Biochemist: The target is a peptidase inhibitor from Streptomyces.

Target sequence: MNIRSNVRQRLALTAAAAAAAGGLALAPAAGAFAAPAPTQHGSVTLQRAPGNCPRGYLCVYPKPNYKGTPKKVAGNNRDLRRYGGAFSHPWSAFNNGTRCNVTVYERPNYRGGHAKLNRGTGWTYIGGNIMTIYSNKWC

Starting binder: DDEREGHVDFFRFALRYMRRELRELEREAGRSESRERVAERAERLLEEFERAFRAYREGKSDDADRVFRLLKQFHEVSAE

In silico complex, binder last:
């Protein structure tokens, strides 16, 4: 029996229709990086930290969108498994650190799959079983 | 900027997860029409995620929330 996947191939929906609407960009490409006036970073888009995430902390939540009581850690941690809870099943996370980005790792001792979470930003949906956060290292 | 860089790093992680999960769903698709429909929906969501992620990564979109929503939708379908 033929697999239905062949039918889906004819729907290689290029973003052609969507791309047609996006063409009116204000020519930002020309020297777009060259705005020398602002500070070198963060002048712009830092998110407001959730109220229950103290400054200096990485906060990992049991629900999307920074909901629920977070697990909170400062500094480098080689083994977050001892804290349990949201580190095993993270649903959202926010970096309220004061100086630099934090890298989170799926395994203890800074090993395994990893991702960098920039200072003053967060991931609103991680999914609970998509990732674990078993170690973290700042900078 | 910094927010985009961090989101992109996570979305790459999520994309590896989604590709692995779709392979599992496609192996299960032969068990029933219901499982086949789940795999088909998950595949469509992954394709949408890839397009939205690429646009976001390339600076053609600032809509990180849409990329997160597509991940959420895929995650929910894969758990059916």
């Amino acid at each position: 029996m033929n697999i239905r996947s062949n039918v889906r191939q004819r729907l290689a929906l290029t973003a052609a229709a969507a791309a047609a609407a996006g063409g009116l960009a204000l020519a930002p490409a020309a020297g777009a990086f060259a705005a020398p006036a602002p500070t070198q970073h963060g002048s712009v888009t830092l998110q407001r930290a959730p109220g229950n995430c103290p400054r200096g902390y990485l906060c990992v939540y049991p629900k999307p969108n920074y909901k629920g009581t977070p697990k909170k850690v400062a500094g480098n941690n080689r083994d977050l498994r001892r804290y349990g809870g949201a580190f095993s099943h993270p649903w959202s996370a926010f970096n309220n650190g004061t100086r630099c980005n934090v890298t989170v790792y799926e395994r203890p001792n800074y090993r395994g799959g990893h991702a960098k979470l920039n200072r003053g930003t967060g991931w609103t949906y991680i999914g609970g079983n998509i990732m674990t956060i078993y170690s973290n290292k700042w900078c | 900027d910094d927010e985009r860089e961090g989101h992109v790093d996570f979305f790459r992680f999520a994309l590896r997860y989604m590709r692995r999960e779709l392979r599992e769903l496609e192996r299960e698709a032969g068990r029933s029409e219901s499982r086949e429909r789940v795999a088909e929906r998950a595949e469509r969501l992954l394709e949408e995620f890839e397009r939205a992620f690429r646009a976001y990564r390339e600076g053609k979109s600032d809509d990180a929330d849409r990329v997160f929503r597509l991940l959420k939708q895929f995650h929910e379908v894969s758990a059916e």

Structural biologist: All structures and binding outcomes here are computed, not measured.

Biochemist: Do the binder substitutions F10→W and K72→I strengthen its hold on the target?

Structural biologist: No, predicted binding gets much weaker. In the starting design, F10 on helix 1 nestles against the target's W123, I126 and M131, while K72 on helix 3 lies against target Y125. Tryptophan may crowd that hydrophobic patch, but the mutant has no reliable placement to inspect.

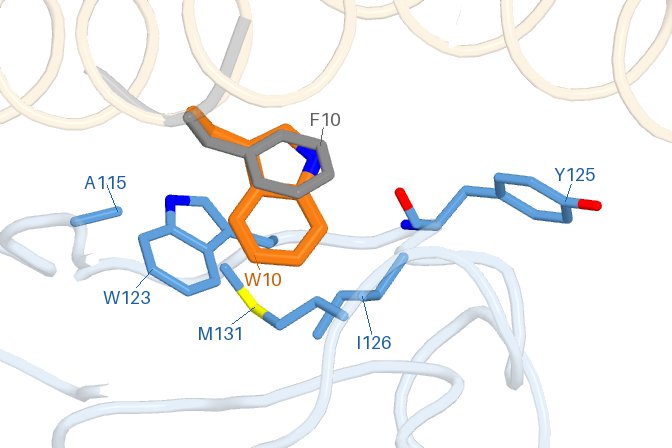
F10→W beside W123, I126 and M131, with the old side chain gray, the new one orange and target residues blue. Throughout, dashed lines are the polar contacts of just the one model drawn; the text goes by what most predictions agree on, which may be fewer bonds.

Biochemist: Do H7→G and E33→V leave binding intact?

Structural biologist: No, they severely impair modelled binding, leaving no dependable pose. Glycine removes H7's hydrogen bond to the backbone of target G122 and may loosen helix 1. E33, on helix 2, has no lasting target contact, though its replacement could affect the fold.

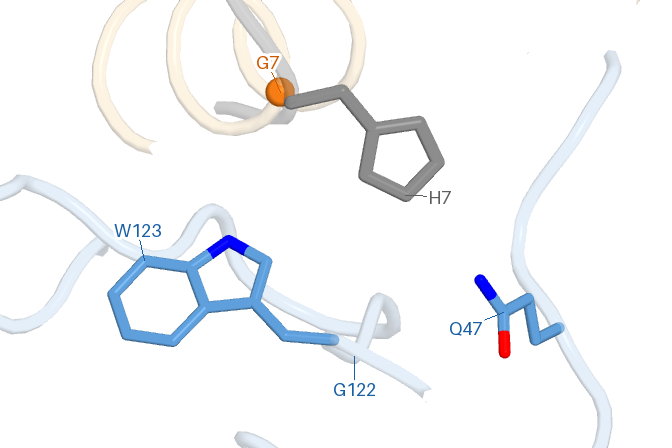
H7→G near target Q47, G122 and W123.

Biochemist: Are F13→H and K72→M likely to be harmful?

Structural biologist: Yes, they are predicted to weaken binding. F13, on helix 1, touches target E106, G113, I130 and M131. The more polar histidine hydrogen-bonds to the target's H114 backbone but leaves I130 and M131, probably a poor trade. M72 still meets Y125 as the binder shifts.

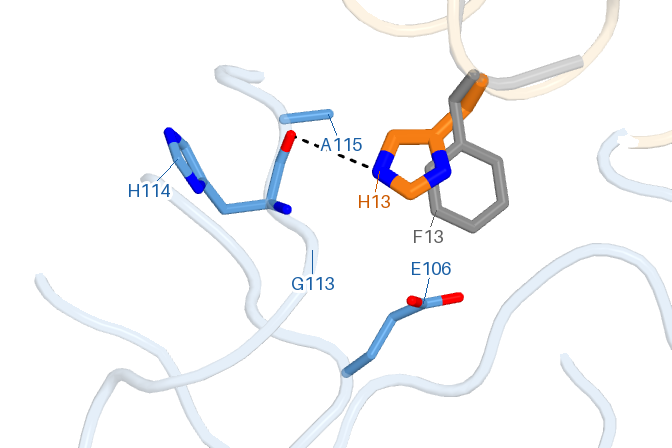
F13→H with target E106, G113, H114 and A115.

Biochemist: Is the mutant with E36→D and K72→L worse than the running best?

Structural biologist: Yes, far worse in the prediction. Position 36, on helix 2, makes no stable contact either way, and leucine still touches target Y125. However, the binder moves, and its H75 loses hydrogen bonds to target G127 and N129 and contact with I130. That may explain the drop, though what triggers the movement is unclear.

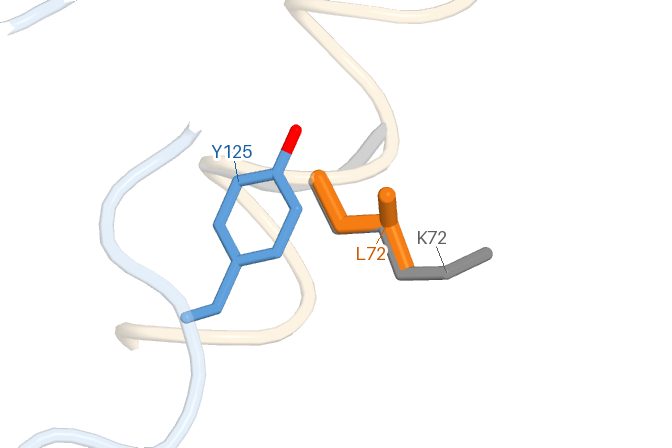
K72→L beside target Y125.

Biochemist: Before I order E5→R with K72→P, do they hurt binding?

Structural biologist: Yes, predicted binding suffers badly, and no convincing complex emerges. Arginine replaces E5's salt bridge to target K116 with a like charge, while proline probably disrupts helix 3. Either could be responsible.

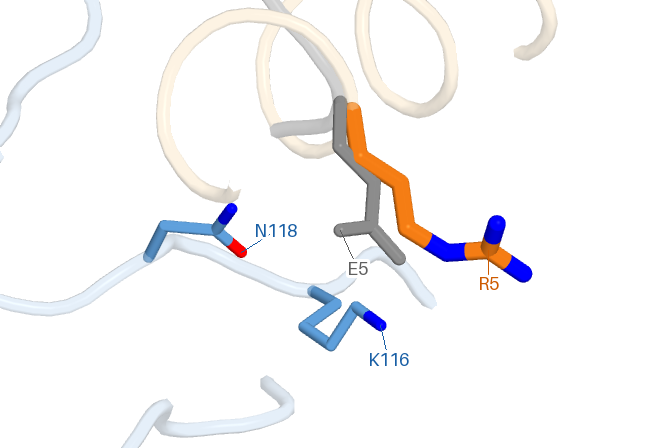
E5→R near target K116 and N118.

Biochemist: How does the mutant with D2→E and L71→K compare with the running best?

Structural biologist: Its expected affinity falls far short, and its position is uncertain. D2 sits against target N118, and L71 against target Y125 and I130. Lengthening the aspartate looks mild; putting a charge on that hydrophobic surface seems the likelier problem.

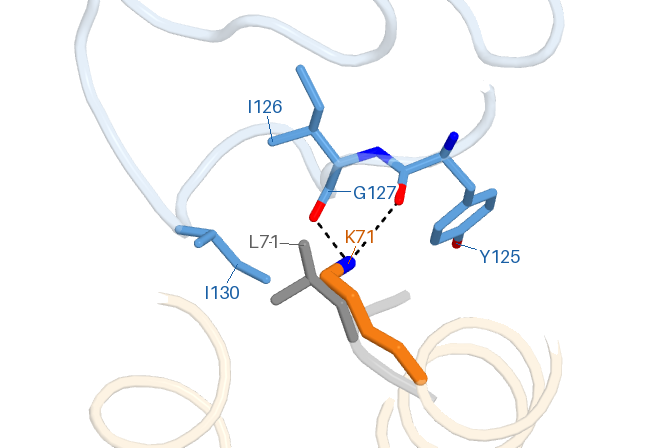
L71→K with target Y125, I126, G127 and I130.

Biochemist: Do D2→F and K72→R strengthen the hold?

Structural biologist: No, modelled binding stays roughly where it is, so neither is kept. F2 retains the contact and hydrogen bond with target N118; that bond uses the binder's backbone, which may explain the tolerance. Arginine, long and positive like lysine, still lies against target Y125.

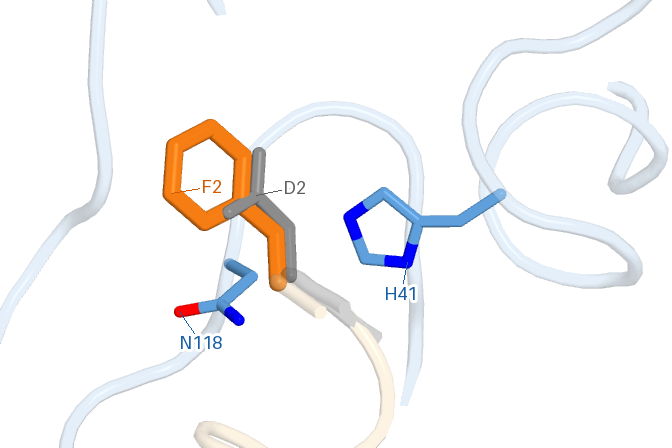
D2→F near target H41 and N118.

Biochemist: Do F13→Y and F68→Y leave binding intact?

Structural biologist: Yes, and they improve it in the prediction, making this mutant the running best. Y13 keeps the ring's contacts and adds hydrogen bonds to target E106 and the I130 backbone. Y68, on helix 3, meets target W123 and Y125 as before. A shift costs E5 its salt bridge and H7 its hydrogen bond. Y13's hydroxyl plausibly compensates, though its effect isn't isolated.

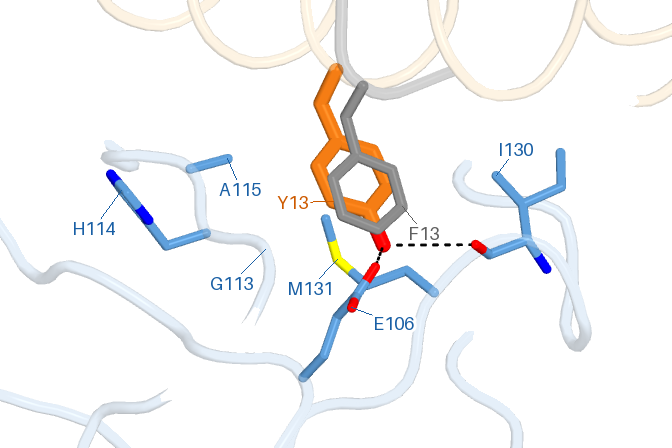
F13→Y among target E106, G113, I130 and M131.

Biochemist: Are A64→W and Y68→Q likely to be harmful?

Structural biologist: Yes, very harmful, by the prediction. Position 64 goes from no lasting contact to merely grazing target T124. Q68 hydrogen-bonds to T124 and still touches Y125, but loses W123, while binder Y13 loses its bond to the I130 backbone. An aromatic ring seems better suited to those two target rings.

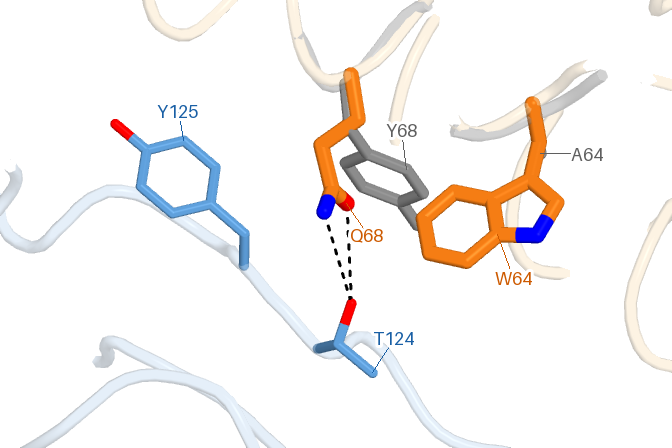
Y68→Q and A64→W beside target T124 and Y125.

Biochemist: Is the mutant with D9→Q and F10→W worse than the running best?

Structural biologist: Yes, it is computed to be much worse, with no trustworthy pose. D9 rests against target A115 and K116, hydrogen-bonding to the latter's backbone. Glutamine may reach too far, and tryptophan again may overfill F10's site.

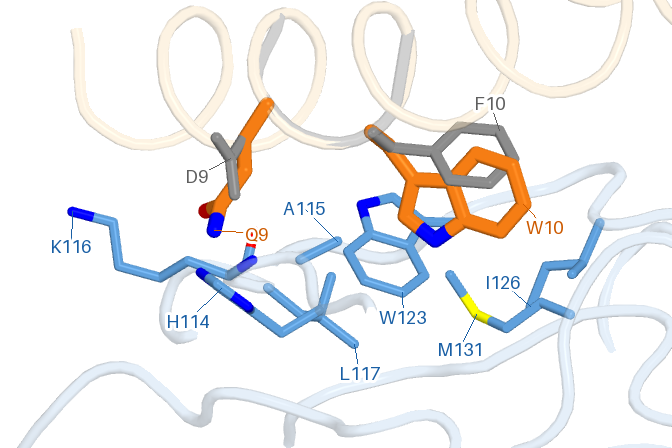
F10→W and D9→Q near target A115, K116, W123, I126 and M131.

Biochemist: If I order E3→K with D65→V, will binding suffer?

Structural biologist: Yes, predicted binding drops steeply, and the binder has no clear placement. E3, early in helix 1, touches target T45 and T121, while D65 on helix 3 has no persistent contact. Both substitutions remove negative charge, but the contacts offer no clear explanation.

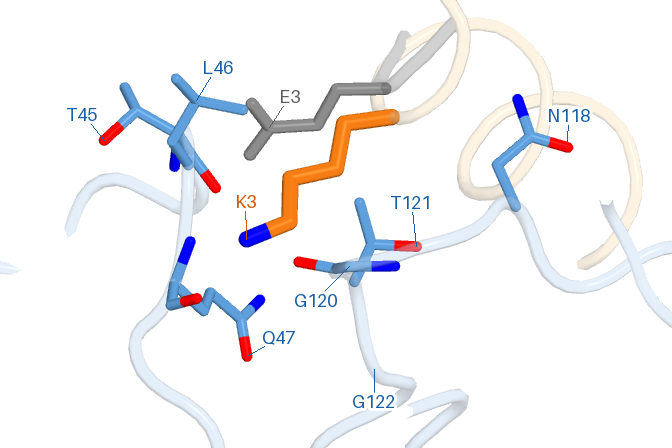
E3→K near target T45, Q47 and T121.

Biochemist: How does the mutant with F10→L and A64→S compare?

Structural biologist: It falls well below the running best in expected affinity, without a credible pose. A64 isn't a regular contact, whereas F10 now meets target W123, Y125, I126 and M131. Leucine is hydrophobic too, but may not fill the space as a flat ring does.

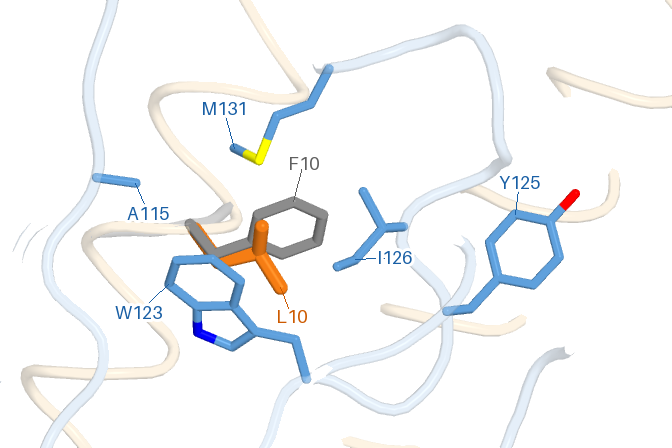
F10→L among target W123, Y125, I126 and M131.

Biochemist: Do F10→G and R16→K strengthen the hold?

Structural biologist: No, modelled binding gets far weaker, and the pose is unresolved. R16 only brushes target H114, and lysine keeps its charge. Glycine removes F10's whole side chain from the hydrophobic patch, which is the more plausible cause.

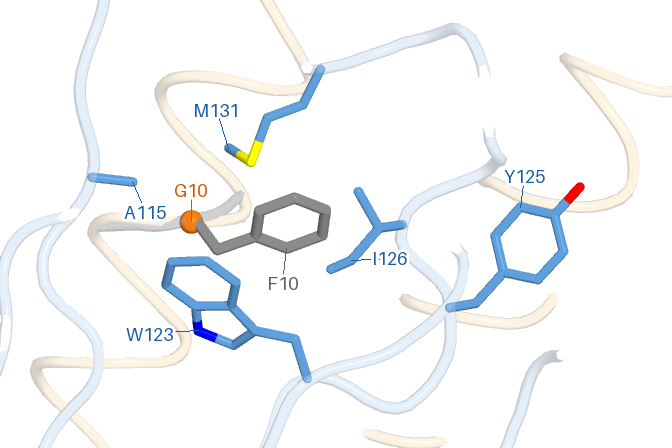
F10→G with target W123, Y125, I126 and M131.

Biochemist: Do G6→S and D9→S leave binding intact?

Structural biologist: Yes, predicted binding improves, and this becomes the running best. S6 keeps glycine's backbone hydrogen bond to target W123, touches L117, and adds hydrogen bonds to T121 and the N118 backbone. S9 gives up target A115 but keeps the K116 backbone bond. As the binder shifts, its E5 gains a bond to N118, while Y13 loses its I130 backbone bond. Small hydroxyl side chains seem to suit this close approach to the target's strands, though the two effects can't be separated.

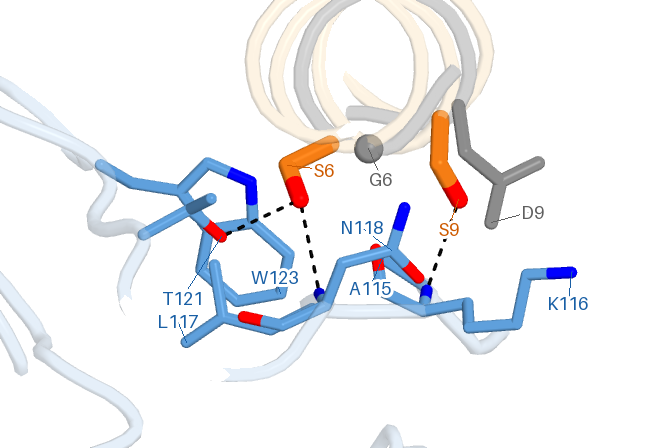
G6→S and D9→S along target K116, L117, N118, T121 and W123.

Biochemist: Are E5→L and Y13→N likely to be harmful?

Structural biologist: Yes, severely so in the prediction, which finds no reliable arrangement. Leucine cannot make E5's hydrogen bond to target N118. Asparagine is probably too short to bond with target E106 while covering I130 and M131.

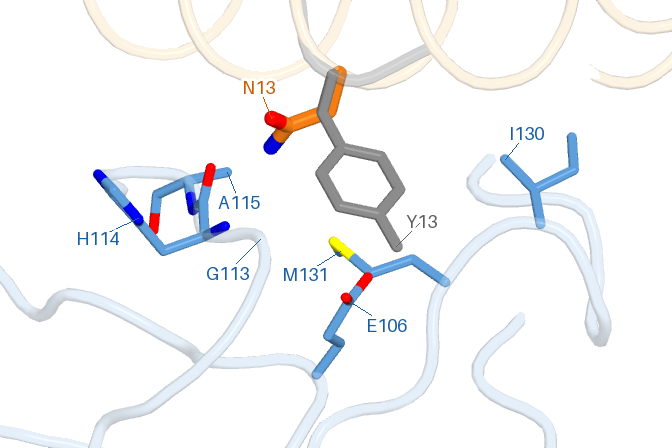
Y13→N near target E106, G113, I130 and M131.

Biochemist: Is the mutant with Y13→Q and K72→G worse than the running best?

Structural biologist: Yes, predicted binding is much worse, with no settled pose. Glutamine can hydrogen-bond but lacks a ring to cover target I130 and M131. Glycine removes the side chain lying against target Y125 and may destabilize helix 3.

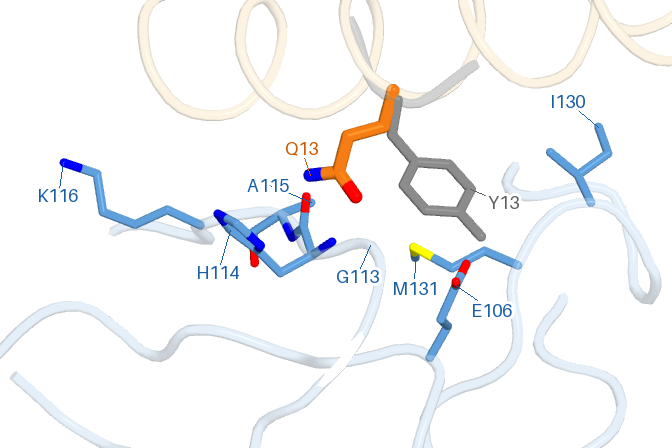
Y13→Q near target E106, G113, I130 and M131.

Biochemist: Which design is best overall?

Structural biologist: The one carrying G6→S, D9→S, F13→Y and F68→Y. Its interface is confidently modelled, and its predicted binding is far better than the start's.

Its sequence is: DDERESHVSFFRYALRYMRRELRELEREAGRSESRERVAERAERLLEEFERAFRAYREGKSDDADRVYRLLKQFHEVSAE

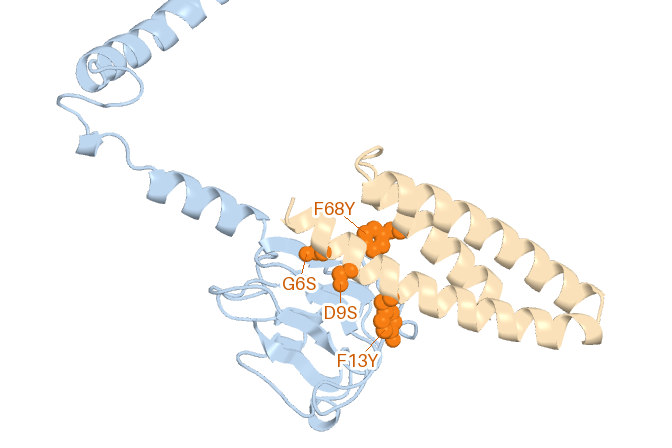
The final complex, target pale blue and binder pale orange, with side chains that differ from the start as orange spheres.

Biochemist: So what does this target want from a binder?

Structural biologist: The predictions favor aromatic packing bordered by hydrogen bonds, although every mutant pairs two substitutions, so individual roles are inferred. On binder helix 1, they favor phenylalanine at 10 against target W123, I126 and M131, tyrosine at 13 spanning E106, I130 and M131, and serines at 6 and 9 along the strands. Binder positions 2 and 5 hold target N118, and Y17 touches I130.

On helix 3, they favor an aromatic at 68, leucine at 71 and lysine or arginine at 72, all against target Y125, with binder H75 hydrogen-bonding to Y125, G127 and N129. They argue against larger or smaller residues at 10, small polar replacements at 13, glutamine at 68, charge at 71, and new glycines or prolines in the contacting helices.